# Tuning a minibinder against a bacterial UPF0033 protein

The target is a bacterial UPF0033 domain-containing protein, and the sequence used here may represent just one domain of it.

Target sequence: MKYDHFIDAKGKGMCCSTPVTLLSKEFKHVKSGEIVLVVSDRVAMIKDIPAYCSLTKHELIKQEEKDGLLQFWIKKN

The starting design is an 84-residue minibinder: NRLNRAKRLFRRIKRIVRRRVREAGKEEAMEIVDEILEVFKKNIEKAEEAEGKSEGEDERAVDNVDRLIRVFLLIVDVLLDPNN

A model of the two together, with the target as the first chain:
Amino acid sequence: MKYDHFIDAKGKGMCCSTPVTLLSKEFKHVKSGEIVLVVSDRVAMIKDIPAYCSLTKHELIKQEEKDGLLQFWIKKN
Amino acid sequence: NRLNRAKRLFRRIKRIVRRRVREAGKEEAMEIVDEILEVFKKNIEKAEEAEGKSEGEDERAVDNVDRLIRVFLLIVDVLLDPNN
Repeated sequence: MKYDHFIDAKGKGMCCSTPVTLLSKEFKHVKSGEIVLVVSDRVAMIKDIPAYCSLTKHELIKQEEKDGLLQFWIKKN
Repeated sequence: NRLNRAKRLFRRIKRIVRRRVREAGKEEAMEIVDEILEVFKKNIEKAEEAEGKSEGEDERAVDNVDRLIRVFLLIVDVLLDPNN
């Protein structure tokens, strides 16, 4: 699936840095309508990324798990 | 109960976050925070509507509110961090 920005959040989810934090930082520079792909190996993101999208009103386009990695395609509104 | 605790925590967090944003002088961030707080308020209303249904449904609704609080605080930390 196409994307404009990529975040490798493998290994993140411990003190000081989480996939949500990395996503929030990236979105400061993302333009409306652009798509960010986030990759994480933390099962908590199954619920945290949708919560982020709900709070920020961004669109979670697709969520997929492949080879133990979680992939989220998020469109900035 | 857990819902009442979550509601009290939300009110306190709303006050604290709005103060932090105001003191930081970040008016653009305040607008973002206020929009998120409105979404949060709607989720609290949904949890209130679930109160008194099945025990599992009540618990899941409150767990969702707790998760939203945690994610919101992460967003605020990023919004207010000058080194992002």

The site on the target is mostly helical. One stretch provides Val20, Thr21, Ser24, Lys25 and Lys28. Another provides the charged Lys47 and Asp48, followed by a largely nonpolar patch of Ala51, Tyr52 and Leu55. The binder's third helix spans both stretches, while its second helix approaches the target around Leu55.

All structures and outcomes here are computed, and none has been confirmed by experiment. Each mutant is made from the running best and compared with it, beginning with the starting design.

## 1. V78L

Val78, on the binder's third helix, rests against target Thr21, Ser24 and Lys25. Adding V78L to the binder should make binding much weaker. The mutant has no reliable predicted placement on the target, so its contacts are unknown. Leucine reaches farther than valine and may crowd this part of the site.

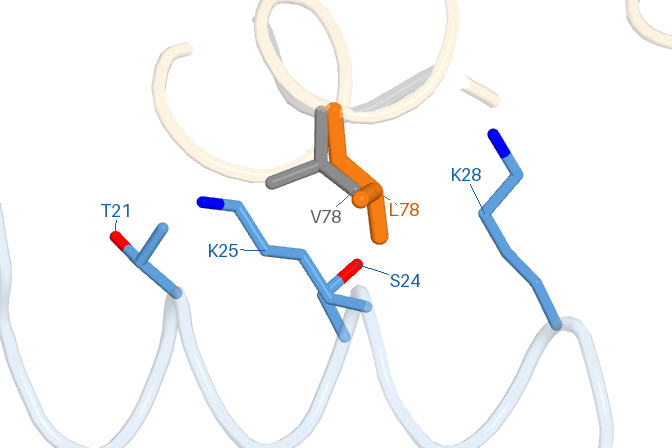
V78L is overlaid on the earlier design's pose, with the old side chain gray, the new one orange, and target Thr21, Ser24, Lys25 and Lys28 blue. In every panel, a dashed line is a polar contact in that particular model; the discussion ignores those that don't recur across predictions.

## 2. R67W

Binder Arg67, also on the third helix, forms a salt bridge with target Asp48 and touches Ala51 and the like-charged Lys47. R67W likely disfavors complex formation strongly. No dependable bound arrangement emerges. One possibility is that a rigid indole cannot fit where the flexible arginine lies.

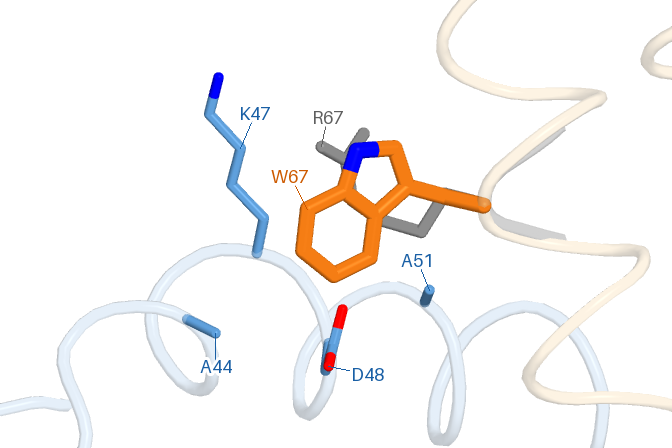
R67W is laid onto the earlier design's pose beside target Ala44, Lys47, Asp48 and Ala51.

## 3. V39L

On the binder's second helix, Val39 contacts target Leu55 and Lys57. Against the running best, V39L is predicted to give a far poorer binder. Its position on the target is uncertain. Both side chains are nonpolar, so the difficulty probably lies in leucine's extra length or different branching.

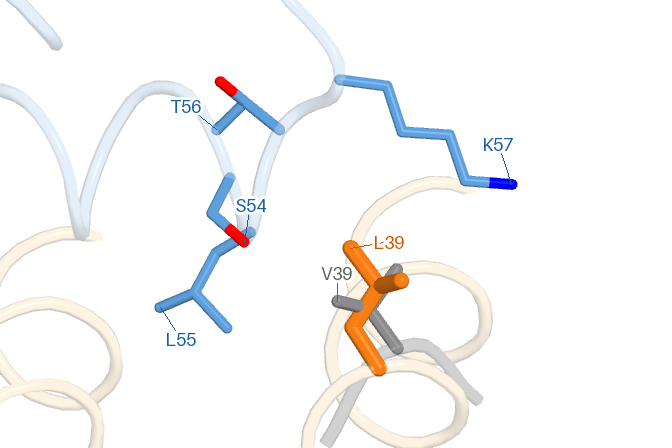
V39L is superimposed on the earlier design's pose near target Ser54, Leu55, Thr56 and Lys57.

## 4. R67F

This edit replaces binder Arg67, which meets target Lys47, Asp48 and Ala51, with phenylalanine. In the R67F variant, predicted recognition of the target is much poorer. The modelled complex is too uncertain to interpret. Together with the tryptophan result, this suggests that bulky aromatic rings do not suit this charged area.

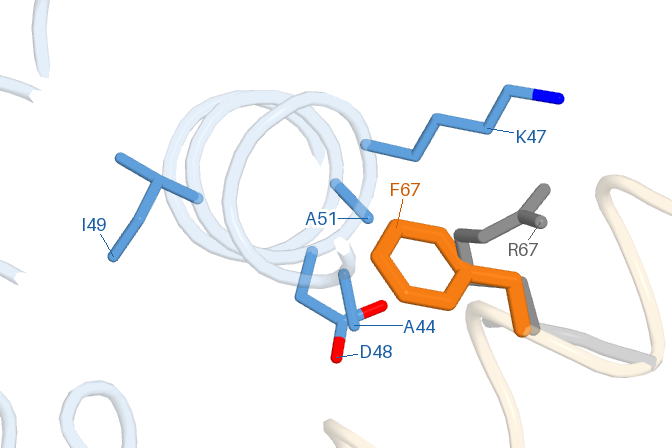
R67F is shown on the earlier design's pose with target Ala44, Lys47, Asp48, Ile49 and Ala51.

## 5. I36W

Ile36, on the binder's second helix, makes a hydrophobic contact with target Leu55. Introducing I36W is expected to weaken binding greatly. The mutant cannot be placed with confidence. Tryptophan may simply be too large for the space between this helix and the target.

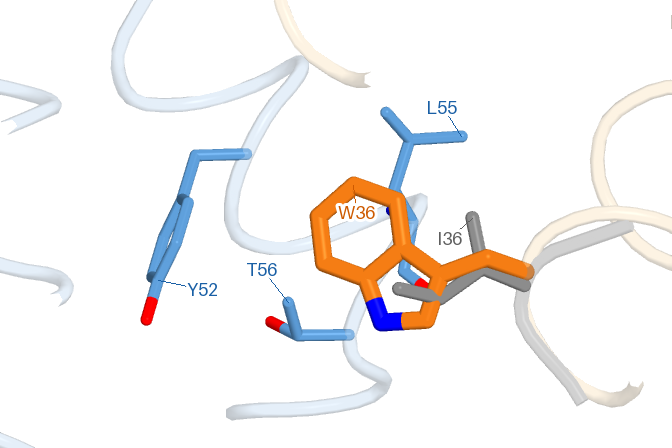
I36W is overlaid on the earlier design's pose next to target Tyr52, Leu55 and Thr56.

## 6. V78Q

Here a polar amide replaces binder Val78, the neighbor of target Thr21, Ser24 and Lys25. V78Q likely disfavors complex formation, though less severely than V78L. There is again no trustworthy set of new contacts. Glutamine and leucine both extend beyond valine, which points to a preference for a compact side chain.

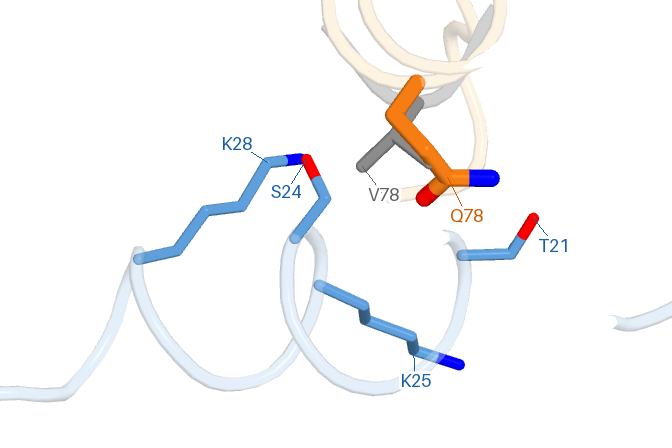
V78Q appears with target Thr21, Ser24, Lys25 and Lys28.

## 7. R70D

Arg70, on the binder's third helix, forms a salt bridge with target Asp48. Against the running best, R70D is predicted to produce a much poorer binder. Although the bound geometry is unresolved, the chemistry suggests a cause: reversing the charge trades attraction to Asp48 for possible repulsion.

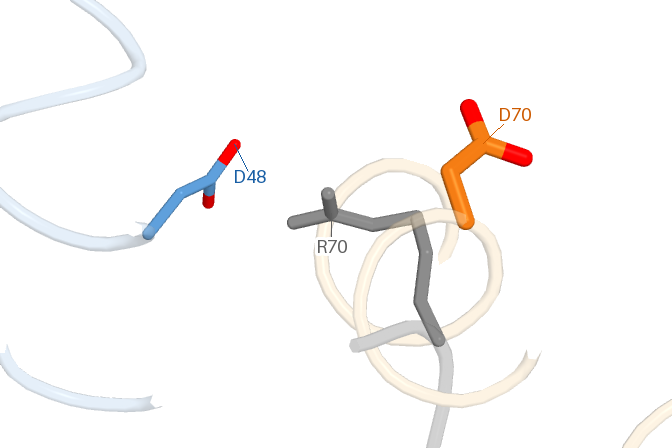
R70D is shown with target Asp48.

## 8. D81L

Binder Asp81 lies in the loop after the third helix and has no consistent contact with the target. In the D81L variant, predicted recognition is essentially unchanged. The leucine only grazes target Lys25 and Lys28, and the backbone of binder Val78 gains a hydrogen bond to Lys28. These peripheral contacts seem to add little, and the edit is not kept.

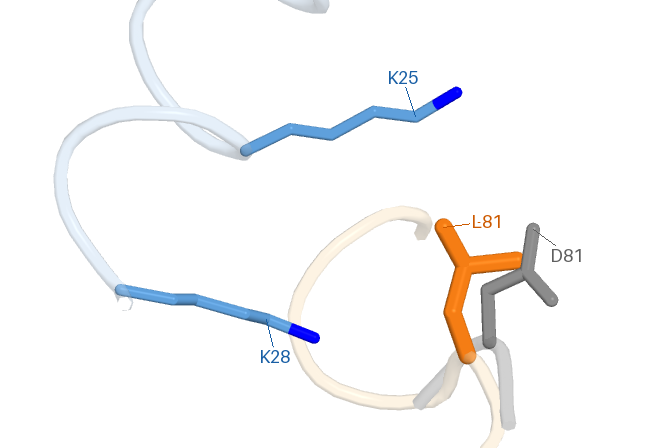
D81L is drawn alongside target Lys25 and Lys28.

## 9. R70A

Alanine trims binder Arg70, a salt-bridge partner of target Asp48, to a methyl group. Adding R70A should make binding far weaker. No clear binding mode is predicted. Since a neutral replacement is damaging, as the acidic one is, loss of the arginine itself probably matters, whether or not repulsion is added.

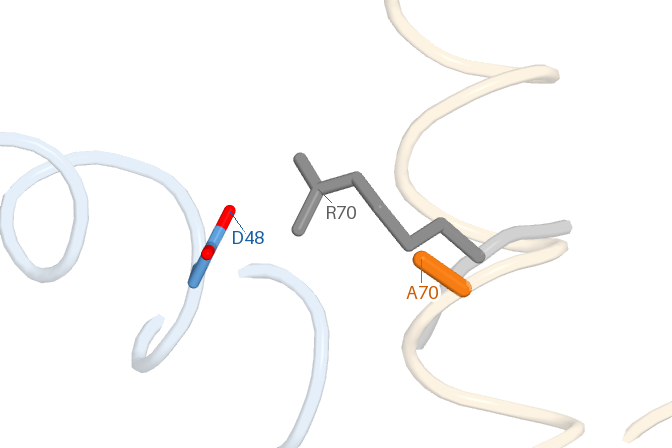
R70A is laid onto the earlier design's pose opposite target Asp48.

## 10. L74Q

Leu74, on the binder's third helix, leans on target Val20. L74Q likely favors complex formation, and this mutant replaces the starting design as the running best. Gln74 retains the Val20 contact, adds one with target Thr21, and forms a hydrogen bond to Thr18 in the adjoining target loop. The gain may reflect a better fit around Val20 and Thr21, with or without help from the hydrogen bond.

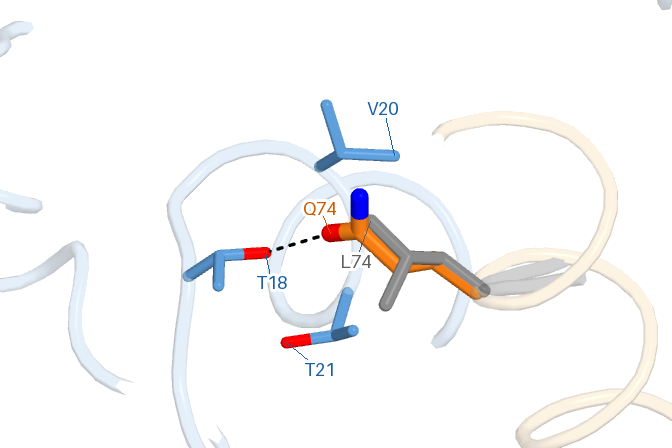
L74Q appears beside target Thr18, Val20 and Thr21.

## 11. I36M

With Gln74 in place, methionine replaces binder Ile36, which touches target Leu55. Against the running best, I36M is predicted to yield a better binder, and it is carried forward. Met36 touches the same Leu55, so the contacts alone do not explain the gain. Its flexible, unbranched chain may settle more comfortably against the leucine.

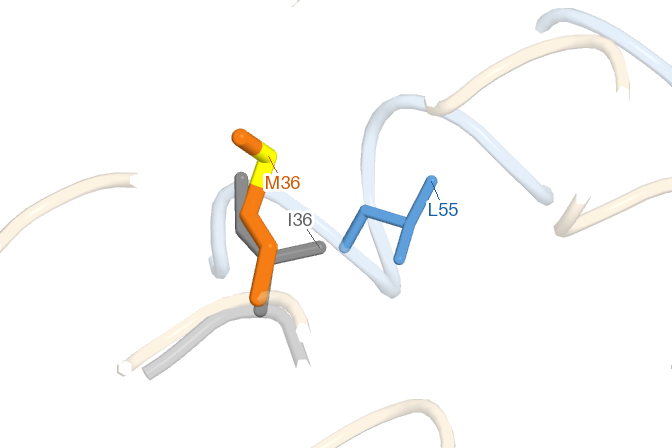
I36M is shown next to target Leu55.

## 12. M36L

The newly installed binder Met36, lying against target Leu55, now becomes leucine. In the M36L variant, predicted recognition of the target is far poorer, so methionine stays. Leu36 still meets Leu55 and also reaches target Thr56, a reminder that an added contact need not mean a better fit. Across isoleucine, tryptophan, methionine and leucine, shape and flexibility appear to matter more than hydrophobicity alone.

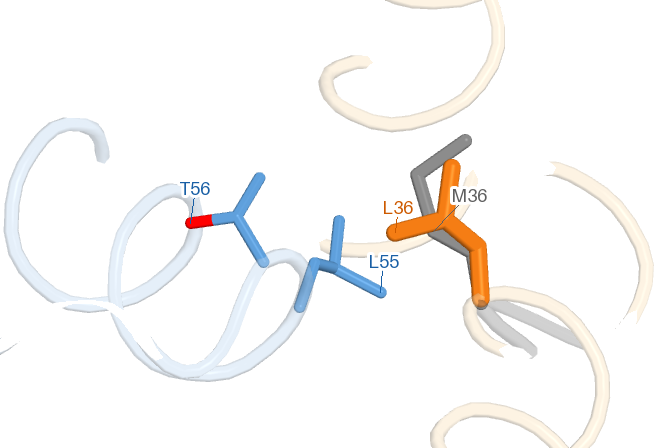
M36L is drawn with target Leu55 and Thr56.

## 13. R67D

Binder Arg67 pairs with target Asp48 and contacts Ala51, but also sits close to the positive Lys47. Adding R67D should leave binding about the same, and arginine is retained. Asp67 touches only Lys47. A hydrogen bond from the binder's Val78 backbone to target Lys28, present in the running best, also disappears.

Relief of the repulsion with Lys47 may offset these losses. The salt bridge at position 67 thus looks dispensable in this background, consistent with bulk being the problem for the aromatic replacements.

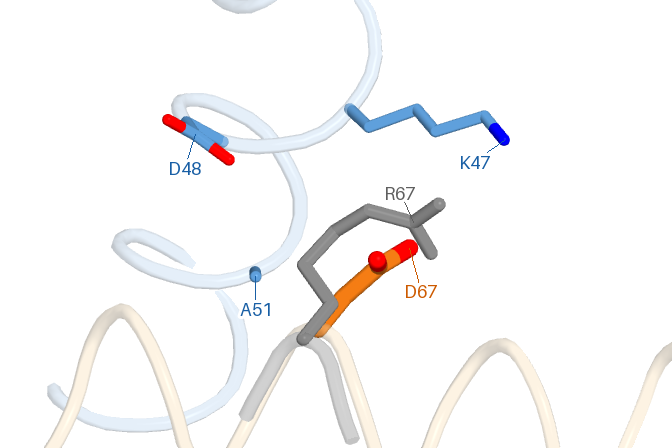
R67D appears with target Lys47, Asp48 and Ala51.

## 14. V71M

Val71, on the binder's third helix, occupies the center of the interface among target Asp48, Ala51, Tyr52 and Leu55. V71M likely disfavors complex formation to a large degree, and valine stays. Met71 reaches target Val20 but gives up Leu55, and binder Arg70 loses its salt bridge with Asp48. The longer side chain seems to disturb both the central packing and a charge pair that the edits at position 70 suggest is important.

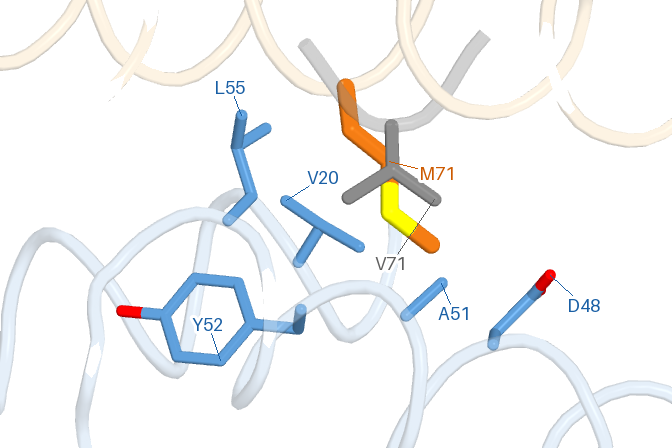
V71M is shown among target Val20, Asp48, Ala51, Tyr52 and Leu55.

## 15. F40I

Phe40, on the binder's second helix, makes no persistent contact with the target. Against the running best, F40I is predicted to give a far better binder, and the edit is kept. Ile40 touches target Leu55, joining the binder's nonpolar cluster around that residue. The smaller, branched side chain probably helps to bury Leu55, and it may also ease packing between the binder's own helices.

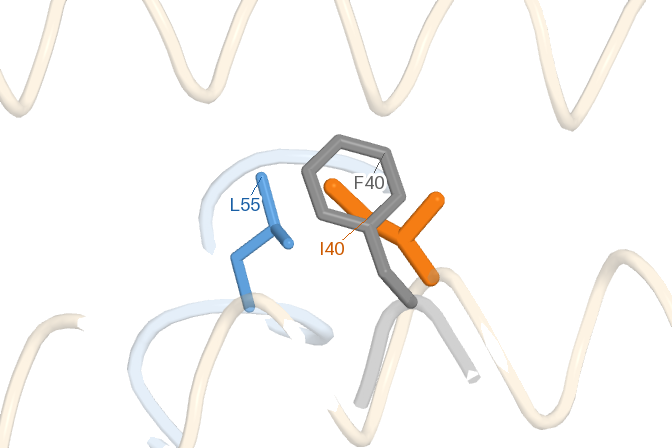
F40I is drawn beside target Leu55.

## 16. Q74I

Binder Gln74 forms a hydrogen bond to target Thr18 and lies against Val20 and Thr21. In the Q74I variant, predicted recognition is intact but no better, so glutamine remains. Ile74 keeps the Val20 and Thr21 contacts without the hydrogen bond. Elsewhere, binder Val71 loses touch with target Asp48, and binder Val78 with Thr21.

The hydrogen bond therefore appears optional. Glutamine and isoleucine both reach Thr21, which the original leucine does not, and that shared contact may be the more useful feature.

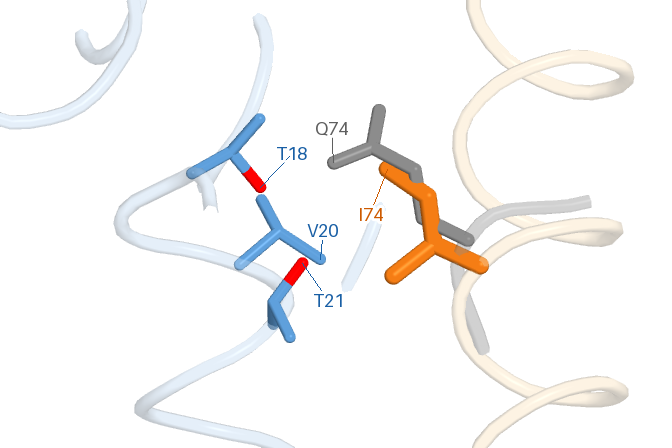
Q74I appears with target Thr18, Val20 and Thr21.

## What the target wants from a binder

The best design overall carries I36M+F40I+L74Q. It is predicted to bind far better than the starting design, and its interface is modelled with confidence.

Final sequence: NRLNRAKRLFRRIKRIVRRRVREAGKEEAMEIVDEMLEVIKKNIEKAEEAEGKSEGEDERAVDNVDRLIRVFLQIVDVLLDPNN

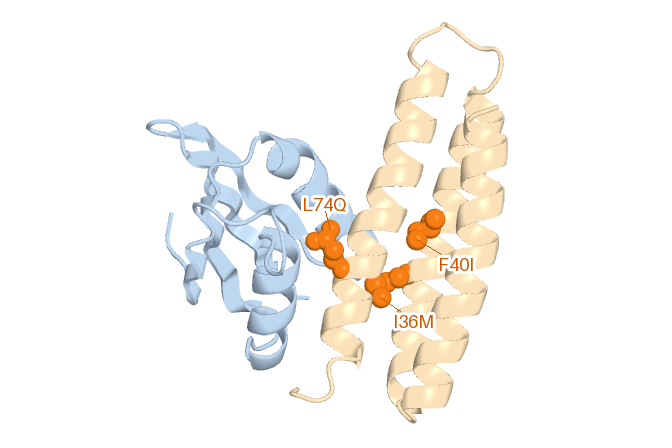
The whole final complex is shown with the target pale blue, the binder pale orange, and the side chains that differ from the start as orange spheres.

The predictions favor a closely fitted nonpolar cluster around target Leu55. Binder Met36, Val39 and Ile40 approach it from the second helix, and Leu68, Val71 and Ile75 from the third, although positions 68 and 75 are untested. Flexible methionine is preferred at 36, isoleucine over phenylalanine at 40, and compact valine at 39 and 71. Valine is also favored at binder position 78, against target Thr21, Ser24 and Lys25.

Around this cluster, the predictions favor arginine at binder position 70 to pair with target Asp48, and glutamine or isoleucine at 74 to cover target Val20 and Thr21. Binder position 67 accepts arginine or aspartate, and leucine at 81 offers no clear benefit. The binder edits to avoid are aromatic rings at 67, tryptophan or leucine at 36, removal of Arg70, and longer side chains at 39, 71 and 78.